# Reading a SecD Interface, One Mutant at a Time

The target is SecD, a protein translocase subunit from Verrucomicrobiota, and the sequence shown may be only one domain of it. In bacteria, SecD helps the Sec machinery export proteins. The binder is a 64-residue miniprotein with three helices.

Target sequence: MCGCFSKRCKTCQTLYQSRMTRVLATGLLLILVAPFAPAKSKHCTVRVHAQGNENDGSVFATPVTTPISGKNIFIEKIPAISEHDVSAYRPYAASDGSFGALLQLDDHGRLALDTLSVERRGGTLLVFINGRIITEFLVDRRVSDGQIFIASGLTAADIASMQKTWRQIDAKKRK

Starting binder sequence: DPARRRLERLKRELSPEEFQALIEYHRSHVRFLRDLYKKNGDRQIQRAYIDAVRDLRILEELAA

A model of the two together, with the target as the first chain:
Amino acid sequence: MCGCFSKRCKTCQTLYQSRMTRVLATGLLLILVAPFAPAKSKHCTVRVHAQGNENDGSVFATPVTTPISGKNIFIEKIPAISEHDVSAYRPYAASDGSFGALLQLDDHGRLALDTLSVERRGGTLLVFINGRIITEFLVDRRVSDGQIFIASGLTAADIASMQKTWRQIDAKKRK
Amino acid sequence: DPARRRLERLKRELSPEEFQALIEYHRSHVRFLRDLYKKNGDRQIQRAYIDAVRDLRILEELAA
């Protein structure tokens, strides 16, 4: 019955899954200087900080330089979203040789991002991964799907930390 | 072309089977970004999609 399926599906599926898994680990994390990476003990941290008001001064906000636009802004010291709000990720290789990822937030994170995207319209959010500023995005629309897109700027070690921390987003749907 | 040199290095470092799986992964990734852009409309997603299509074409050329 299973030409590449019953018994051969186990073999085909094992080879296919193993290669997809190895390619993700090897292809995306090929810079695996893995022998070098301290992934053994590190979970991924995420901090999303909203732009703060200059009038609030440095007591409630921290100065930063944005990684893409190069602007000097203040961000609120308390992050609006953290790694505890992330439920899954999807990694990918970016064209500049770094990595990107899509982060899927859980229900709490989704509601927090939704609220933030309405309340901070016109402001900037900064995304920190493992303590480093990775990207920024302008709040120019409501975000209700709980997704944070990181186009590039992640290292292989960052992706390894995500793999240790969250499950991958499985696009495996029958439709 | 830095993207091409990087992908050529990957071809040398990966086994032929791993390289073919990388191509299949990139095909899935292009499809994922296309679908994501349809939902989201974000310009960063659009740029990522365009770059992914270019990289996939390079990978397919390297496999030919």
């Amino acid at each position: 019955m299973c030409g590449c399926f019953s018994k051969r599906c186990k073999t085909c599926q094992t080879l296919y899954q193993s290669r997809m898994t190895r390619v993700l680990a090897t292809g995306l994390l090929l810079i695996l200087v893995a022998p070098f990476a301290p992934a053994k003990s590190k979970h991924c941290t995420v901090r999303v900080h909203a732009q703060g008001n200059e009038n609030d001064g440095s007591v409630f906000a921290t100065p930063v330089t944005t990684p893409i636009s190069g602007k000097n802004i203040f961000i609120e010291k308390i992050p609006a979203i953290s790694e505890h709000d992330v439920s899954a990720y999807r990694p990918y290789a970016a064209s500049d040789g770094s990595f990107g990822a899509l982060l899927q937030l859980d229900d709490h994170g989704r509601l927090a991002l939704d609220t933030l995207s309405v309340e901070r319209r016109g402001g900037t959010l900064l995304v920190f991964i493992n303590g480093r500023i990775i990207t920024e995005f302008l709040v120019d629309r409501r975000v209700s799907d709980g997704q944070i897109f990181i186009a590039s700027g992640l290292t292989a070690a960052d992706i390894a930390s995500m793999q240790k921390t969250w499950r991958q987003i499985d696009a495996k749907k029958r439709k | 072309d830095p993207a091409r040199r990087r992908l050529e290095r990957l071809k040398r470092e990966l086994s032929p089977e791993e390289f073919q799986a990388l191509i299949e992964y990139h095909r899935s990734h292009v499809r994922f970004l296309r679908d994501l852009y349809k939902k989201n409309g974000d310009r960063q997603i659009q740029r990522a999609y365009i770059d992914a299509v270019r990289d996939l074409r390079i990978l397919e050329e390297l496999a030919a």

The site combines a target helix carrying C12, Q13, L15, Y16, R19 and V23 with strands that include R90 to A94, L102, E136, Q147 and F149. Loop residues such as S95, D96 and R141 lie at its edges. It therefore offers aromatic and greasy surface beside charged and polar groups.

Every structure, contact and binding effect below is computed by modelling, not measured, and whether any design really binds is unknown. Each mutant is compared with the working design, the best so far. At first that is the starting binder, for which the model finds no reliable placement on the target.

## The first half of helix 2 and its neighbors

Q: The first mutant carries two changes in helix 2, E18Q and A21V. With no reliable placement, neither old residue has a contact to name. What is the predicted effect?

A: The pair is predicted to be harmful, so the working design stays as it is. The mutant has no trustworthy placement either, so contacts cannot explain the result or divide the blame.

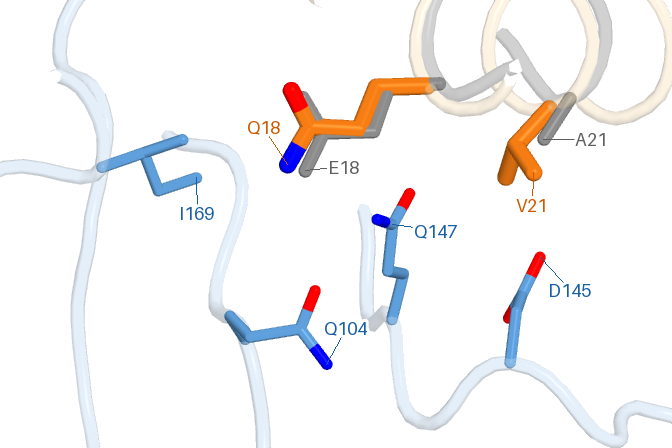
Close-up of E18Q and A21V, the old binder laid onto the new pose, with old side chains gray, new ones orange, and the target's Q104, D145, Q147 and I169 blue. The close-ups each come from a single predicted structure, whose polar contacts are dashed; only those that persist from model to model count as bonds in the text.

Q: A single change, A21E, swaps a small helix 2 residue for a negatively charged one. A21 has no dependable contact beforehand. Does the charge matter?

A: This mutant is predicted to be helpful and becomes the working design. Yet E21 holds no lasting contact with the target, so the interface does not show where the gain comes from.

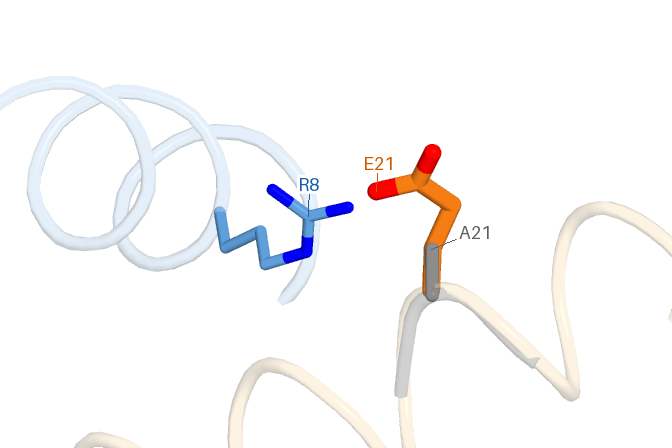
Close-up of A21E, the old binder laid onto the new pose, with the target's R8.

Q: Next come L22V in helix 2 and D51N in helix 3. In the working design, L22 rests against the target's Y16, while D51 only grazes the target's S95. How does the pair fare?

A: Strongly harmful is the prediction, and neither change is kept. The model loses its reliable placement. Valine is smaller than leucine and may cover Y16 less well, but D51N could share the blame.

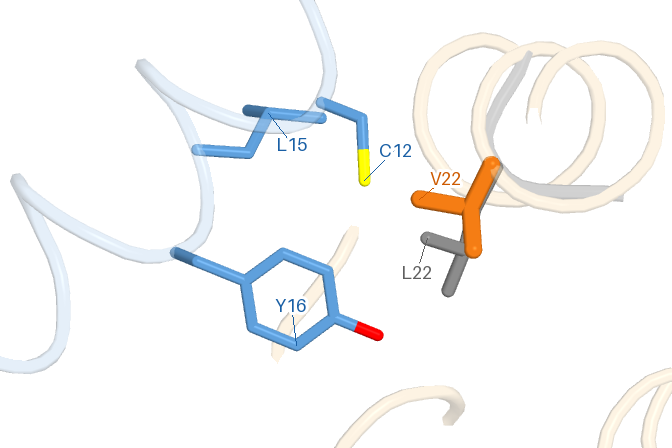
Close-up of L22V, the variant laid onto the earlier design's pose, with the target's C12, L15 and Y16.

Q: H26S and L36M both fall in helix 2. H26 hydrogen-bonds to the target's Y16, and L36 sits against the target's L102 and F149. What follows?

A: The mutant is predicted to be harmful, and the working design is unchanged. No dependable pose remains. Serine is smaller than histidine and may not reach Y16, though the two changes cannot be separated.

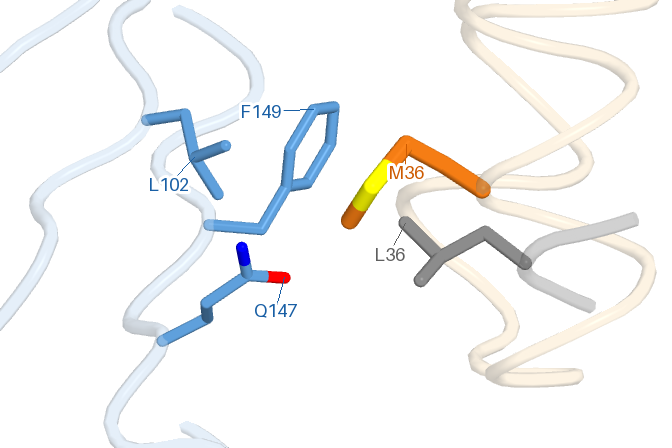
Close-up of L36M, with the target's L102, Q147 and F149.

Q: Another mutant pairs L22Q in helix 2 with D55A in helix 3. L22 covers the target's Y16, and D55 makes slight contact with the target's S95. What is expected?

A: It is predicted to be severely harmful and is set aside, again without a reliable pose. Polar glutamine probably suits the ring of Y16 less well than greasy leucine, but D55A is not ruled out as a cause.

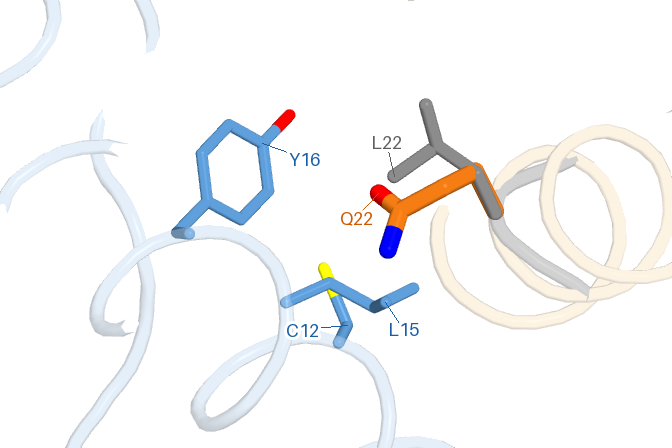
Close-up of L22Q, the variant laid onto the earlier design's pose, with the target's C12, L15 and Y16.

## The middle of helix 2 and the R90 to Y92 strand

Q: H29N in helix 2 comes with I45V in helix 3. H29 lies against the target's Y92, and I45 against the target's F149. Is the pair an asset?

A: Yes: it is predicted to be very helpful, and both changes are carried forward. N29 now hydrogen-bonds to the target's R90, while V45 keeps its contact with F149. The pose shifts, bringing S28 into a hydrogen bond with R90 and L33 against Y92, but losing E18's contact with L15 and Q44's hydrogen bond to T135. The new polar contacts at R90 may contribute, though the pair shares the credit.

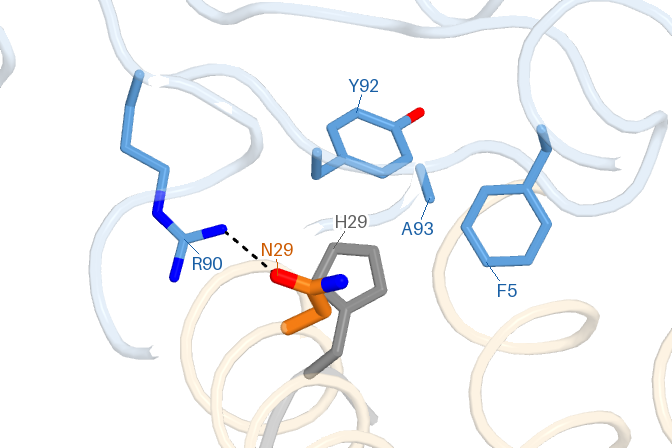
Close-up of H29N, with the target's F5, R90, Y92 and A93.

Q: N40W places a large aromatic residue at the end of helix 2. N40 touches the target through its backbone, which hydrogen-bonds to R141. Does the added bulk pay off?

A: The change is predicted to be harmless, with no real gain, so it is not kept. W40 covers the target's L102, R141, D145, Q147 and F149 and hydrogen-bonds to D145, and N29 now also meets Y92. Why so many new contacts bring no predicted benefit is not clear from the model.

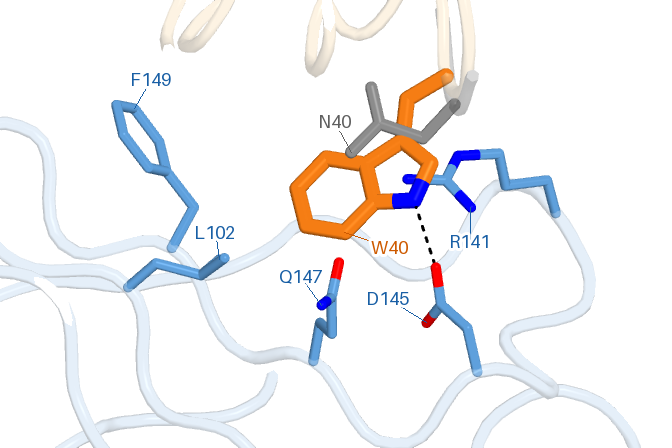
Close-up of N40W, with the target's L102, R141, D145, Q147 and F149.

Q: N29Y in helix 2 and A48F in helix 3 both introduce large aromatic rings. N29 hydrogen-bonds to the target's R90, and A48 sits on the target's F149. Is there room?

A: The prediction is strongly harmful, so the working design stands. The pose is no longer reliable. Both new side chains are much bulkier, and crowding is a plausible cause, but which one matters is unresolved.

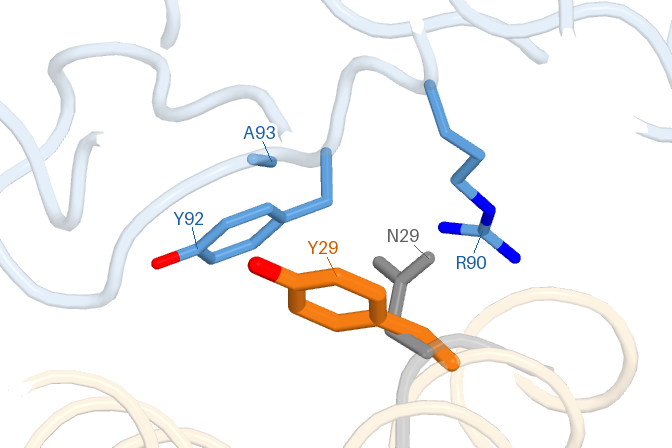
Close-up of N29Y, the variant laid onto the earlier design's pose, with the target's R90, Y92 and A93.

Q: E21R and N40V both lie in helix 2. E21 has no lasting contact, and N40's backbone hydrogen-bonds to the target's R141. What does the pair do?

A: Together they are predicted to be harmless, and neither is adopted. R21 ends up near the target's R19, a like charge that should be unfavorable, while V40 keeps the backbone bond. The pose shifts, and R6 reaches D96 and N29 reaches Y92, which may offset that cost.

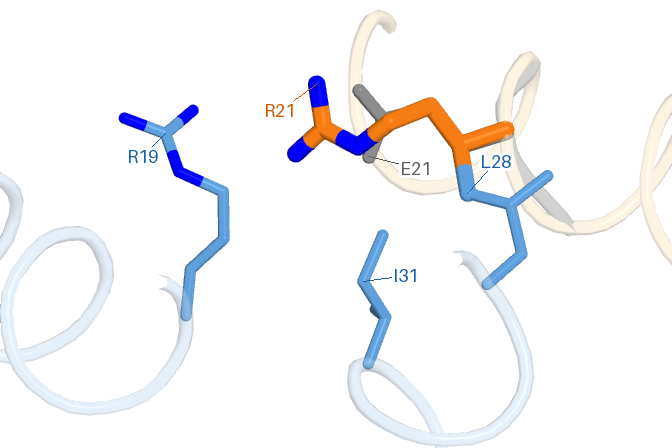
Close-up of E21R, the old binder laid onto the new pose, with the target's R19, L28 and I31.

## Helix 1 and the S95 to G97 stretch

Q: R6Q is a lone change in helix 1. The side chain of R6 hydrogen-bonds to the backbone of the target's S95 and lies against G97. Can glutamine replace it?

A: Not according to the model: the change is predicted to be harmful and is dropped. The pose shifts, and Q6 has no lasting contact with the target. Glutamine is shorter and uncharged, so it probably cannot replace arginine's reach.

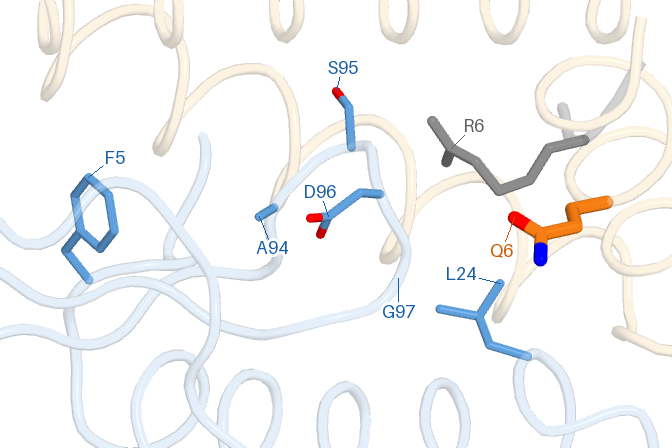
Close-up of R6Q, with the target's F5, L24, A94, S95, D96 and G97.

Q: Now R6Q appears together with D42N, in the loop between helices 2 and 3. R6 holds the same S95 and G97 contacts, and D42 brushes the target's R141 and F149. Does the partner alter the picture?

A: The pair is also predicted to be harmful, leaving the working design in place. The pose moves, and neither Q6 nor N42 keeps a steady contact. The loss of R6 is enough to account for the direction of this result; the part played by D42N is unknown.

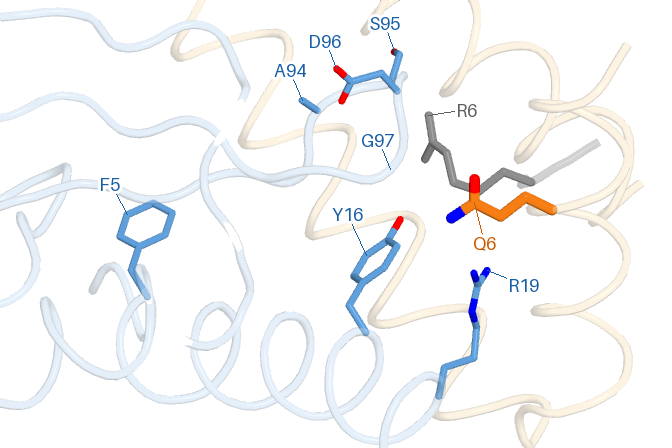
Close-up of R6Q, with the target's F5, Y16, R19, A94, S95, D96 and G97.

## The aromatic surface: Y92 and F149

Q: Y25V in helix 2 is combined with A48I in helix 3. The side chain of Y25 hydrogen-bonds to the backbone of the target's A93 and also covers A93, while A48 touches the target's F149. What happens to the interface?

A: A large harmful effect is predicted, and the mutant is rejected. V25 moves to the target's L24, and I48 holds F149 and adds A151. F32 gains Y92 and F149, but Q44 loses its contacts with E136 and F149, and D51 loses S95. Valine cannot make tyrosine's side-chain hydrogen bond, a likely part of the cost, though A48I may add to it.

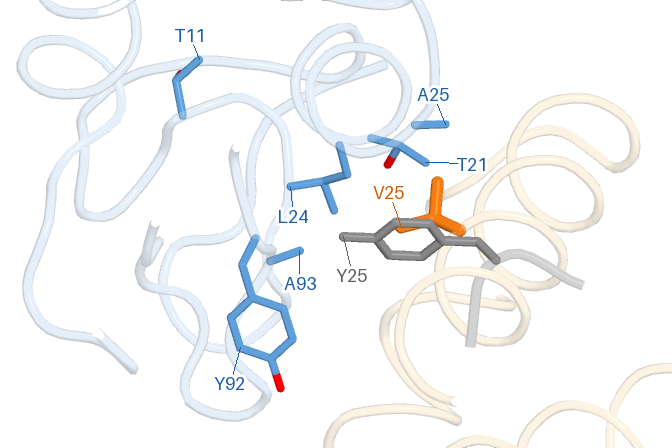
Close-up of Y25V, with the target's T11, T21, L24, A25, Y92 and A93.

Q: L33W is a single change in helix 2, where L33 fits against the target's Y92 and F149. Would a larger ring serve better?

A: The model says no: this is predicted to be strongly harmful, and L33 stays. No dependable pose survives. Tryptophan is much larger than leucine and may not fit between the two helices' worth of neighbors and the target's rings.

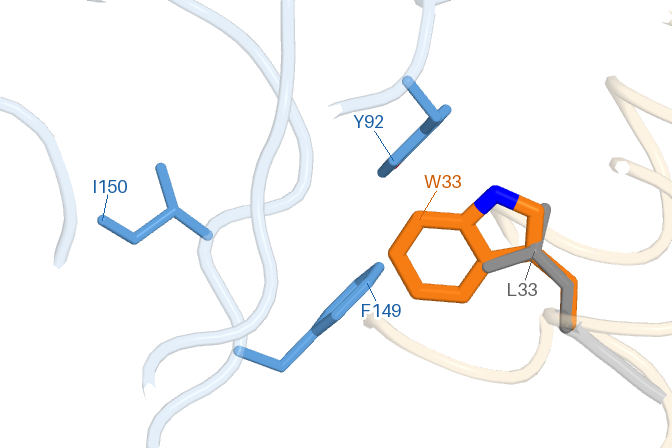
Close-up of L33W, the variant laid onto the earlier design's pose, with the target's Y92, F149 and I150.

Q: L33Y arrives with K39N, also in helix 2. L33 touches the target's Y92 and F149, and K39 hydrogen-bonds to the target's Q147. Is tyrosine better tolerated?

A: This pair, too, is predicted to be strongly harmful and goes no further, with the placement lost again. Tyrosine is also bulkier than leucine, which fits a size limit here, but losing K39 may matter as well.

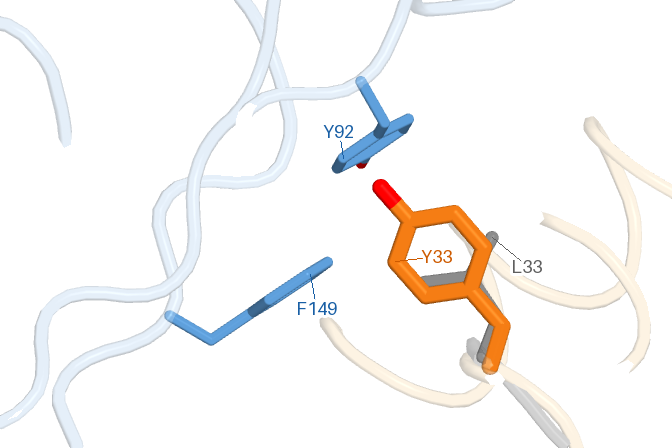
Close-up of L33Y, the variant laid onto the earlier design's pose, with the target's Y92 and F149.

## The S95 edge, from the loop to both outer helices

Q: D42N in the loop is joined by D55M in helix 3. D42 grazes the target's R141 and F149, while D55 hydrogen-bonds to the target's S95 and rests on it. Is giving up two negative charges costly?

A: On the contrary, the pair is predicted to be helpful, and both changes enter the working design. N42 has no lasting contact, but M55 covers the target's A94 and S95. The pose shifts so that R6 also meets D96, E18 meets L15 and L22 meets Y16. Greasy methionine suits A94, a plausible benefit, though D42N may share the credit.

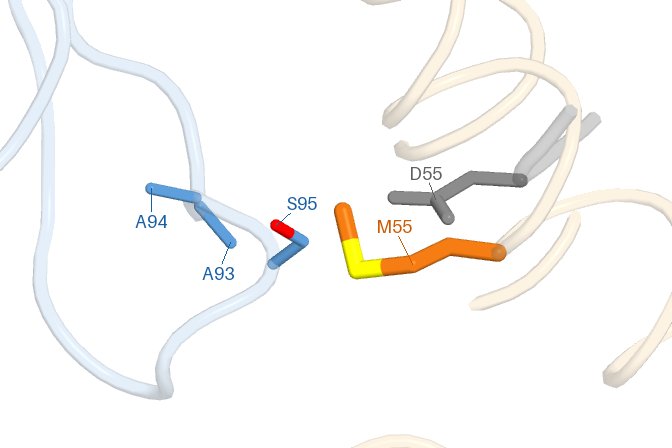
Close-up of D55M, with the target's A93, A94 and S95.

Q: R6Y changes helix 1 alone. R6 hydrogen-bonds through its side chain to the backbone of the target's S95 and lies against D96 and G97. Can an aromatic residue take over?

A: It is predicted to be severely harmful, so R6 remains. Y6 has no steady contact, and the shifted pose also loses E18's contact with L15, Y25's hydrogen bond to Q13 and M55's contact with A94. Tyrosine lacks the positive charge that suits D96, which may be part of the reason.

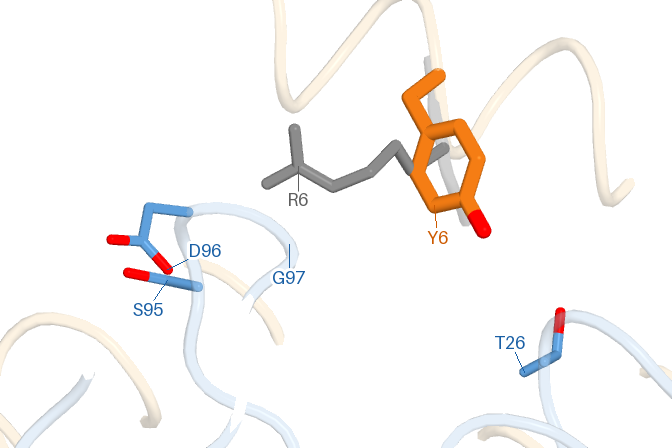
Close-up of R6Y, with the target's T26, S95, D96 and G97.

## The interface as a whole

The best design overall is the working design with A21E, H29N, I45V, D42N and D55M. It is predicted to bind far better than the starting binder, with a confident modelled interface.

Final binder sequence: DPARRRLERLKRELSPEEFQELIEYHRSNVRFLRDLYKKNGNRQVQRAYIDAVRMLRILEELAA

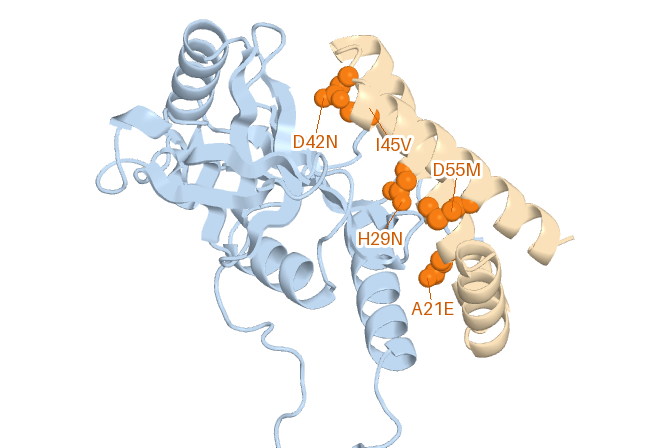
The whole final complex, target pale blue and binder pale orange, with the side chains that differ from the start as orange spheres.

## What this target wants from a binder

The predictions favor a greasy face on helix 2. L22 covers the target's Y16, while L33 and L36 meet the strand side, including F149. Leucine is the best residue tried at each. The case is clearest at position 33, where tryptophan fails alone; the other replacements came in pairs.

Around that face, the predictions favor well-placed polar groups. Y25 bonds to Q13 and the backbone of A93, and S28 and N29 bond to R90. At the S95 edge, arginine at position 6 has the firmest support, since glutamine and tyrosine each do harm alone. Methionine at 55 looks useful beside A94, with some doubt because it arrived with D42N.

Helix 3 seems to need a small residue at 48, where both larger ones came in harmful pairs, and valine at 45 serves well against F149. Position 40 is forgiving, perhaps because its backbone can make the contact with R141. Glutamate at 21 is favored for reasons the contacts do not show.

What the predictions advise against is extra bulk at 33, loss of arginine at 6, and the assumption that more contacts mean stronger binding: tryptophan at 40 adds many, with no predicted gain.